Side-chain swaps in a nanobody modelled against a HigA-family antidote protein

The starting design is a nanobody (VHH) set against an addiction module antidote protein of the HigA family, from Nitrosomonadaceae.

Target sequence: MITKDNRRNLISHPGEILKGEFLEPLGISVYALANAIGVPRTRLNDIVLKRRGISADTALRLARFFDMTPNYWLNLQTHYDLVMAETEPENTLAKVLTLKDIKKEAVHA

Starting nanobody sequence: QVQLVESGGGLVQAGDSLRLACAASGITGRILIMGWFRQAPGKEREYIARIAWASGTTYYADSVKGRYTISRDNAKNTAYLQMNSLKPEDTANYYCAALVVVPGGGNYTFSYYWGQGTQVTVSS

Residues are numbered sequentially along each chain, without an antibody numbering scheme. All structures here are computed, so every effect on binding is a prediction, not a measurement.

The binder's CDR1 and CDR2 lie against the helical stretch from target Glu16 to Glu21, where binder Arg30 and Arg50 form salt bridges. Framework residues cover target Asn6, Asn9 and Leu10, while CDR3 follows the helix carrying target Asn71, Tyr72, Asn75, Leu76 and His79. Every swap is made in the binder and compared with the baseline, the best design up to that point.

1. The p.Arg30Pro variant, modelled in complex with the target, is seemingly a weaker binder. In CDR1, Arg30 forms a salt bridge with target Glu21, whereas proline makes no lasting contact. The lost charge pair is a likely cause, although proline may also constrain the loop. The baseline stands.

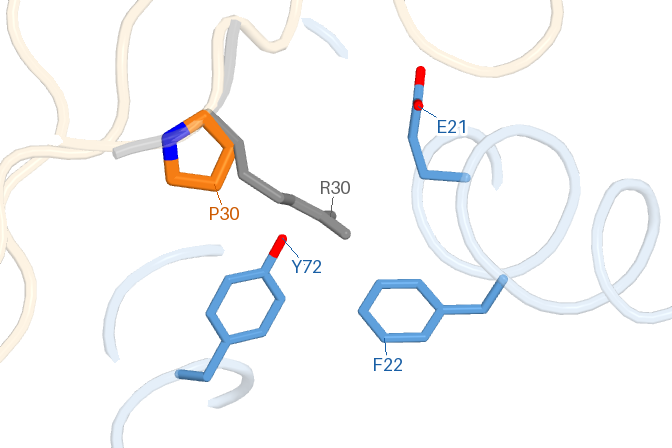
The p.Arg30Pro swap with target Glu21, Phe22 and Tyr72, showing the old side chain in gray, the new in orange and target residues in blue. These views use one predicted model apiece and draw its polar contacts as dashes; the text goes by what most predictions agree on, which may be fewer bonds.

2. Provided p.Tyr59Phe is present, the binder's grip is predicted to stay about the same. This CDR2 tyrosine only grazes target Glu16, and phenylalanine rests against it, while binder Asn107 loses its hydrogen bond to target Asn71. The hydroxyl appears dispensable here, and the swap is not retained.

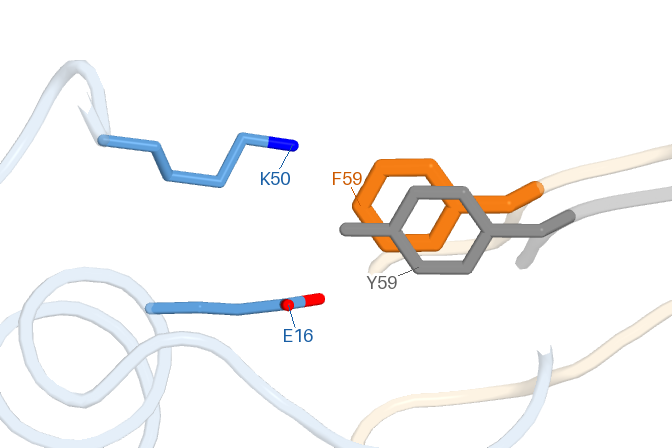
The p.Tyr59Phe swap with target Glu16 and Lys50.

3. p.Tyr108Arg on the target: probable impairment of predicted binding. Tyr108, in CDR3, lies against target Asn71 and Tyr72 and hydrogen-bonds through its backbone to Asn75. Arginine keeps none of these contacts, and binder Val101 also leaves target Tyr72. A flexible, charged chain seems a poor substitute for a flat ring, and Tyr108 stays.

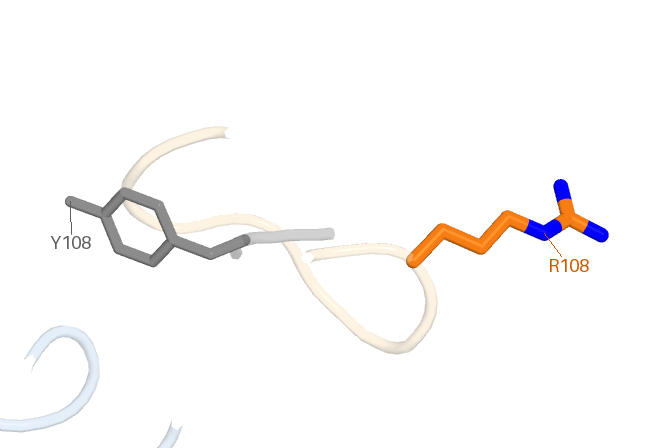
The p.Tyr108Arg swap, with the old binder laid onto the new pose and no target residue near enough to draw.

4. Introduce p.Phe110Val and the expected result is no real shift in binding. In CDR3, Phe110 covers target Asn75, Leu76 and His79, and valine still reaches the last two. A smaller hydrophobic group apparently suffices in this setting, but the baseline is unchanged.

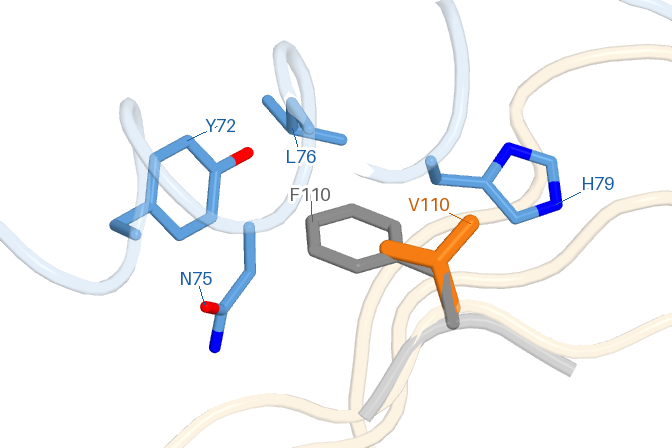
The p.Phe110Val swap with target Tyr72, Asn75, Leu76 and His79.

5. The p.Leu99Tyr variant, as modelled, is seemingly a far stronger binder. Leu99 of CDR3 scarcely reaches target Leu10, Ile11 and His79. Tyrosine settles against Ile11, Ser12, Leu76 and His79 and hydrogen-bonds to His79, which loses its bond to binder Tyr112. The ring probably fills an underused space between the target's Ile11 loop and His79 helix. This variant becomes the baseline.

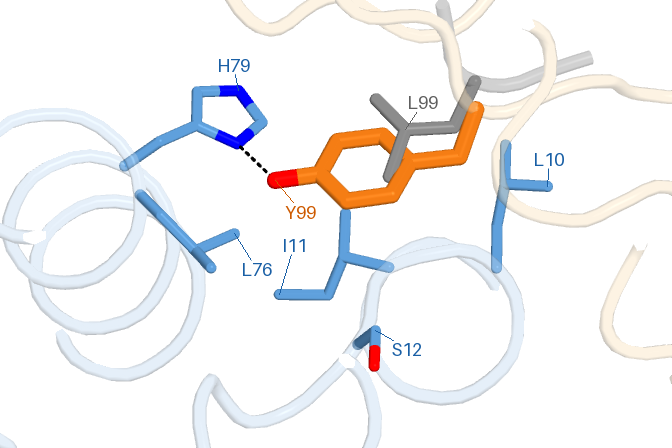
The p.Leu99Tyr swap with target Leu10, Ile11, Ser12, Leu76 and His79.

6. With p.Tyr99Lys present, the binder's hold is predicted to loosen greatly. The complex can no longer be modelled reliably, so nothing can be said of the lysine's contacts. Placing a charge where the ring met target Ile11 and Leu76 is plausibly costly. Tyr99 is kept.

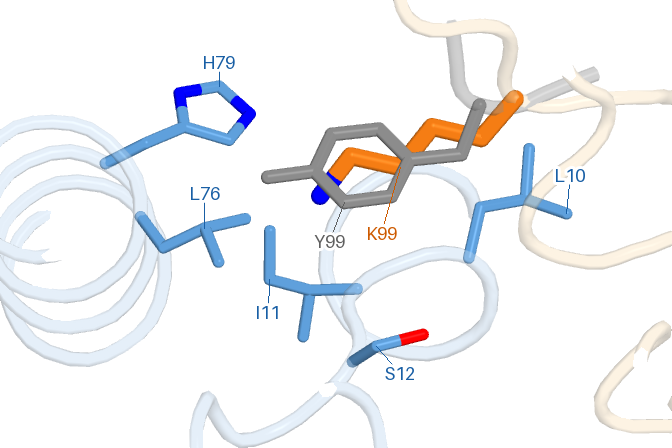
The p.Tyr99Lys swap with target Leu10, Ile11, Ser12, Leu76 and His79.

7. p.Phe110Val with p.Tyr113Lys on the target: probable severe impairment of predicted binding. Valine retains target Asn75, Leu76 and His79 but loses Tyr72, which Phe110 touches in this baseline. Position 113, also in CDR3, has no stable target contact either way. Valine was tolerated before Tyr99 arrived, so the new setting, the lysine or both could be responsible. Both swaps are dropped.

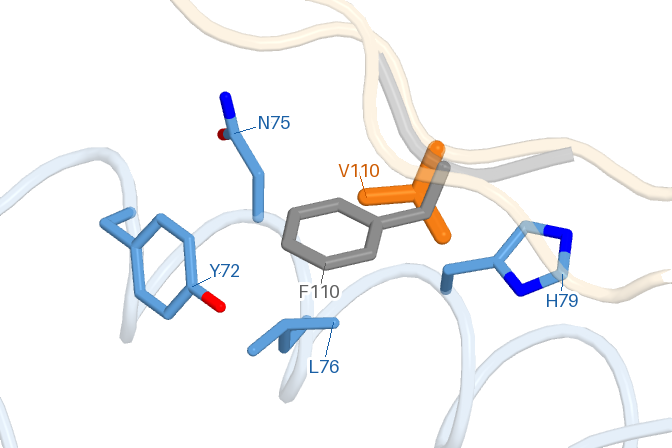
The p.Phe110Val swap with target Tyr72, Asn75, Leu76 and His79.

8. Introduce p.Tyr99Ser and a steep decline in binding is predicted. Serine touches target Leu10 and hydrogen-bonds to its backbone, but gives up Ile11, Ser12, Leu76 and His79. A hydroxyl alone is apparently insufficient without the ring's reach and surface. The baseline keeps its tyrosine.

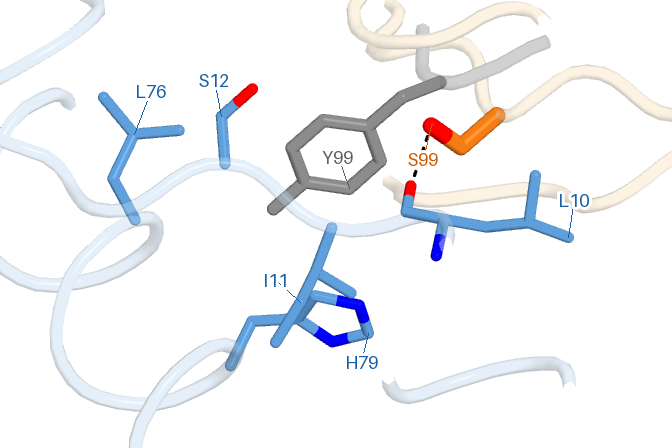
The p.Tyr99Ser swap with target Leu10, Ile11, Ser12, Leu76 and His79.

9. The variant combining p.Ala54Pro and p.Tyr108Ser is, as modelled, seemingly a much weaker binder. No dependable binding arrangement emerges. Ala54 of CDR2 had made a backbone hydrogen bond to target Glu21, which proline could not donate, and serine lacks the ring that met target Asn71 and Tyr72. Either change could explain the result, and neither is kept.

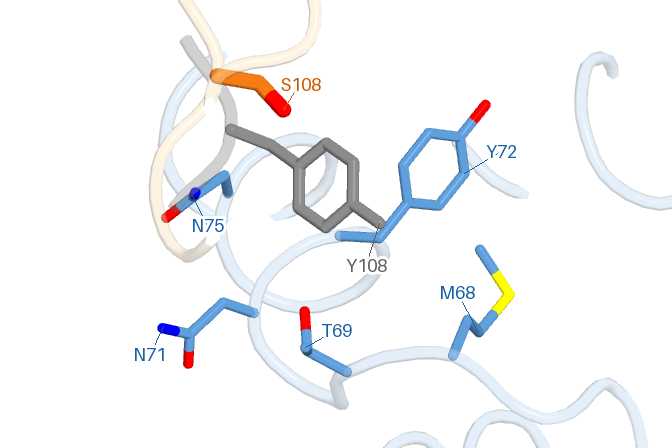
The p.Tyr108Ser swap with target Met68, Thr69, Asn71, Tyr72 and Asn75.

10. Provided p.Tyr59Arg and p.Ala98Asp are present, predicted binding holds roughly steady. Arg59 replaces the tyrosine's hydrogen bond and packing at target Glu16 with a salt bridge, but sits near target Lys50, so attraction and repulsion may cancel. Position 98 in CDR3 only brushes target Leu10 with either residue. The baseline stands.

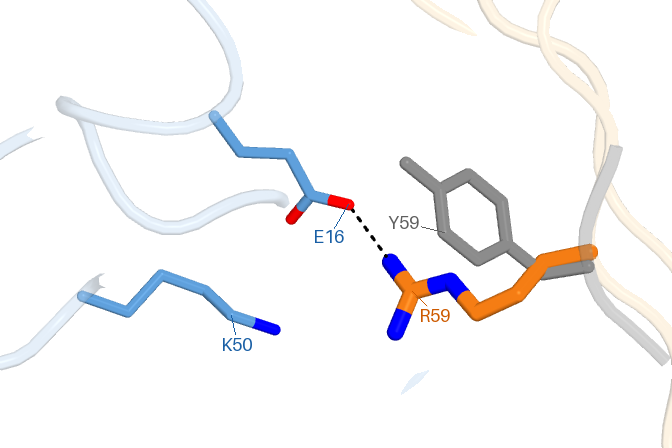
The p.Tyr59Arg swap with target Glu16 and Lys50.

11. p.Asn107Asp on the target: probably a wash for predicted binding. Both residues at this CDR3 position hydrogen-bond to target Asn71 and Asn75. Those amides can donate to either side chain, which may be why the added charge matters little. Asn107 remains.

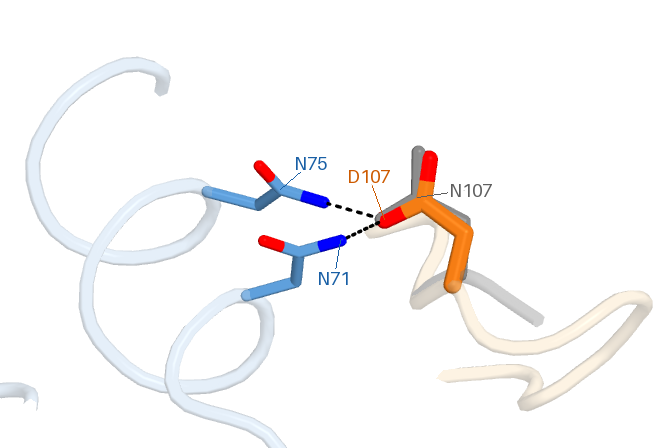
The p.Asn107Asp swap with target Asn71 and Asn75.

12. Introduce p.Thr57Ser and p.Tyr113Met, and no appreciable shift in binding is expected. In CDR2, serine loses the threonine's faint contact with target Glu24, and position 113 still makes no sustained contact. The salt bridge from binder Arg50 to target Glu16 disappears, while binder Ile33 gains target Leu10 and Ile11, perhaps in compensation. Neither swap is adopted.

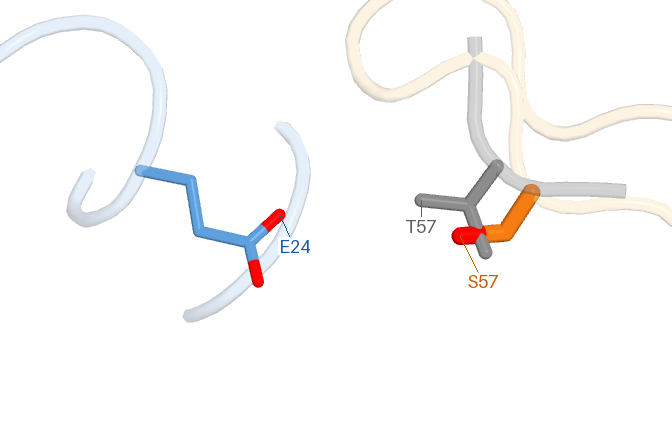
The p.Thr57Ser swap with target Glu24.

13. The modelled p.Tyr108Trp variant is seemingly no different as a binder. Tryptophan loses the packing against target Asn71 but preserves both the Tyr72 contact and the backbone hydrogen bond to Asn75. Set beside the arginine result, this suggests that the site suits an aromatic ring, with no benefit from a larger one. Tyr108 stays.

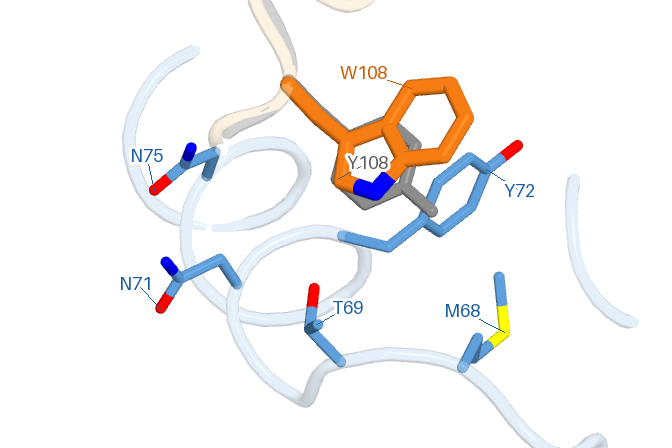
The p.Tyr108Trp swap with target Met68, Thr69, Asn71, Tyr72 and Asn75.

14. With p.Tyr59Arg and p.Phe110Ser present, the binder's hold is expected to loosen sharply. Arg59 again pairs with target Glu16 near Lys50. Ser110 touches and hydrogen-bonds to target His79 but abandons Tyr72, Asn75 and Leu76. Because Arg59 was tolerated in variant 10, lost hydrophobic cover at position 110 is the likelier cause, although serine is not tested alone. The pair is discarded.

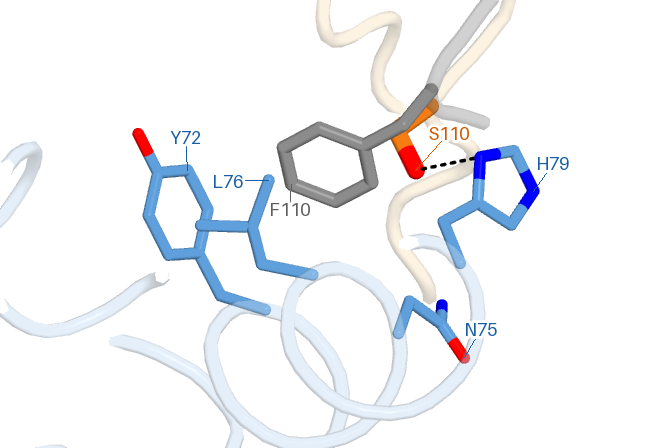
The p.Phe110Ser swap with target Tyr72, Asn75, Leu76 and His79.

15. p.Ala97Val with p.Tyr112Ser on the target: probably little change in predicted binding. Both lie in CDR3, and Val97 rests on target Leu10 as alanine did. Ser112 trades the tyrosine's contacts with target Arg7, Leu10 and His79 for a hydrogen bond to the Leu10 backbone. This ring therefore seems replaceable, at least alongside Val97. The baseline is unchanged.

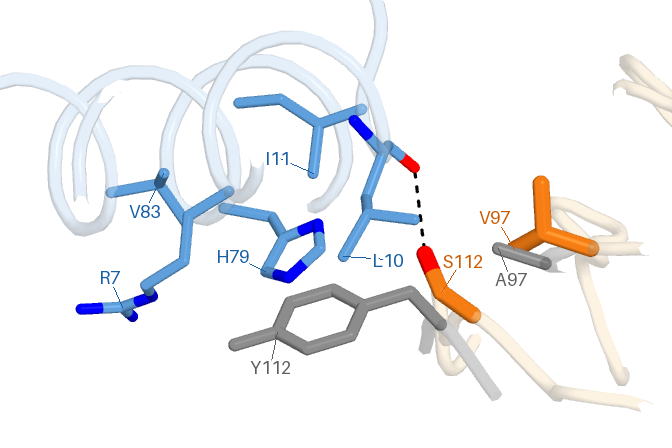
The p.Tyr112Ser and p.Ala97Val swaps with target Arg7, Leu10, Ile11, His79 and Val83.

16. Introduce p.Ala52Phe and p.Tyr112Asp, and an improvement in binding is predicted. Ala52 in CDR2 has no persistent contact, whereas phenylalanine spreads across target Ser12, Glu16, Ile17, Gly20 and Glu21, where the glycine presumably leaves room for a ring. Asp112 gives up target Leu10 and His79 but forms a salt bridge with Arg7. Either swap or both may supply the gain, and together they enter the baseline.

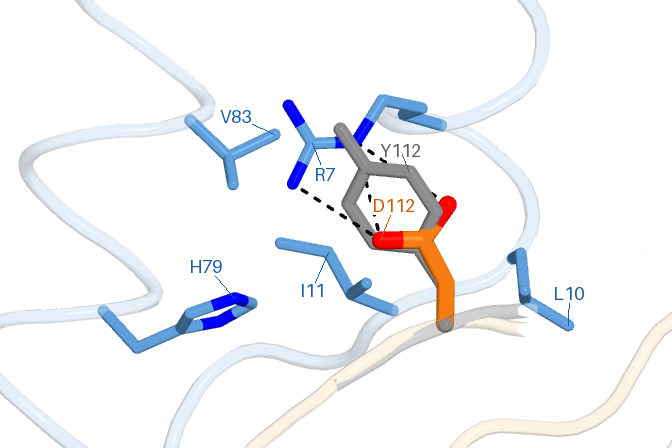
The p.Tyr112Asp swap with target Arg7, Leu10, Ile11, His79 and Val83.

17. The p.Ser55Asn variant, modelled on the target, seemingly binds about as well as the baseline. Ser55 in CDR2 hydrogen-bonds to the backbone of target Gly20 and nestles against Gly20, Glu24 and Pro25. Asparagine makes only a hydrogen bond to Glu24, and binder Phe52 loses some packing. A regained salt bridge from binder Arg30 to target Glu21 may offset these losses. Ser55 is retained.

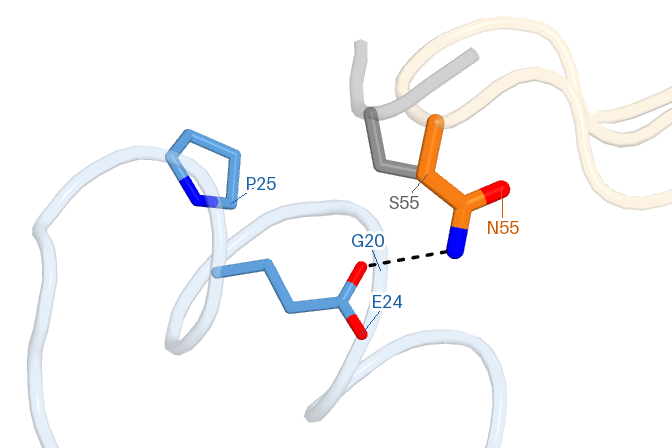
The p.Ser55Asn swap with target Gly20, Glu24 and Pro25.

18. Provided p.Gly35Lys and p.Phe110Asp are present, the binder's hold is predicted to weaken drastically. The model yields no trustworthy placement of the binder. Lysine adds bulk and charge in CDR1 where glycine just reached target Leu10, and aspartate puts a charge where phenylalanine covered target Tyr72 and Leu76. Their effects cannot be separated, and both are dropped.

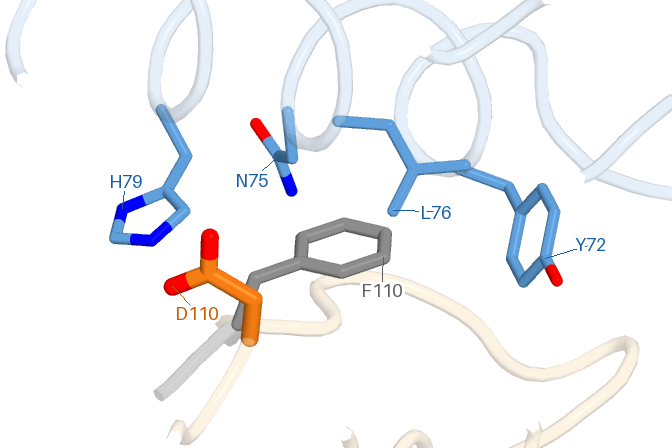
The p.Phe110Asp swap with target Tyr72, Asn75, Leu76 and His79.

The best design overall is variant 16, which carries p.Ala52Phe, p.Leu99Tyr and p.Tyr112Asp. It is predicted to bind far better than the starting design, and its interface is modelled with confidence.

Final nanobody sequence: QVQLVESGGGLVQAGDSLRLACAASGITGRILIMGWFRQAPGKEREYIARIFWASGTTYYADSVKGRYTISRDNAKNTAYLQMNSLKPEDTANYYCAAYVVVPGGGNYTFSDYWGQGTQVTVSS

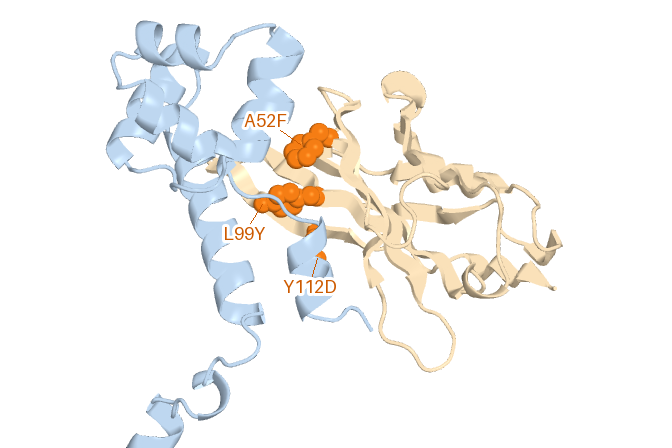
The whole final complex, with the target in pale blue, the binder in pale orange and side chains that differ from the start as orange spheres.

Against this target, the predictions favor aromatic CDR3 side chains along the helix from Asn71 to His79. The clearest case is tyrosine at binder position 99, which links target Ile11 to Leu76 and His79 and outperforms leucine, lysine and serine. Position 108 suits tyrosine or tryptophan against target Tyr72, and position 110 is safest as phenylalanine once Tyr99 is present. Position 107 accepts asparagine or aspartate as a partner for target Asn71 and Asn75.

Elsewhere, the predictions favor, as a pair, a ring at binder position 52 over target Ile17 and Gly20 and an acid at 112 beside target Arg7. Binder Arg50 at target Glu16 and the framework's cover of target Asn6, Asn9 and Leu10 complete the interface, while positions 55, 57 and 59 allow some variation. The predictions argue against proline at 30, lysine or serine at 99 and arginine at 108. Less certainly, because they appear only in paired swaps, they also disfavor lysine at 35 or 113, proline at 54, serine at 108 and small polar or acidic side chains at 110.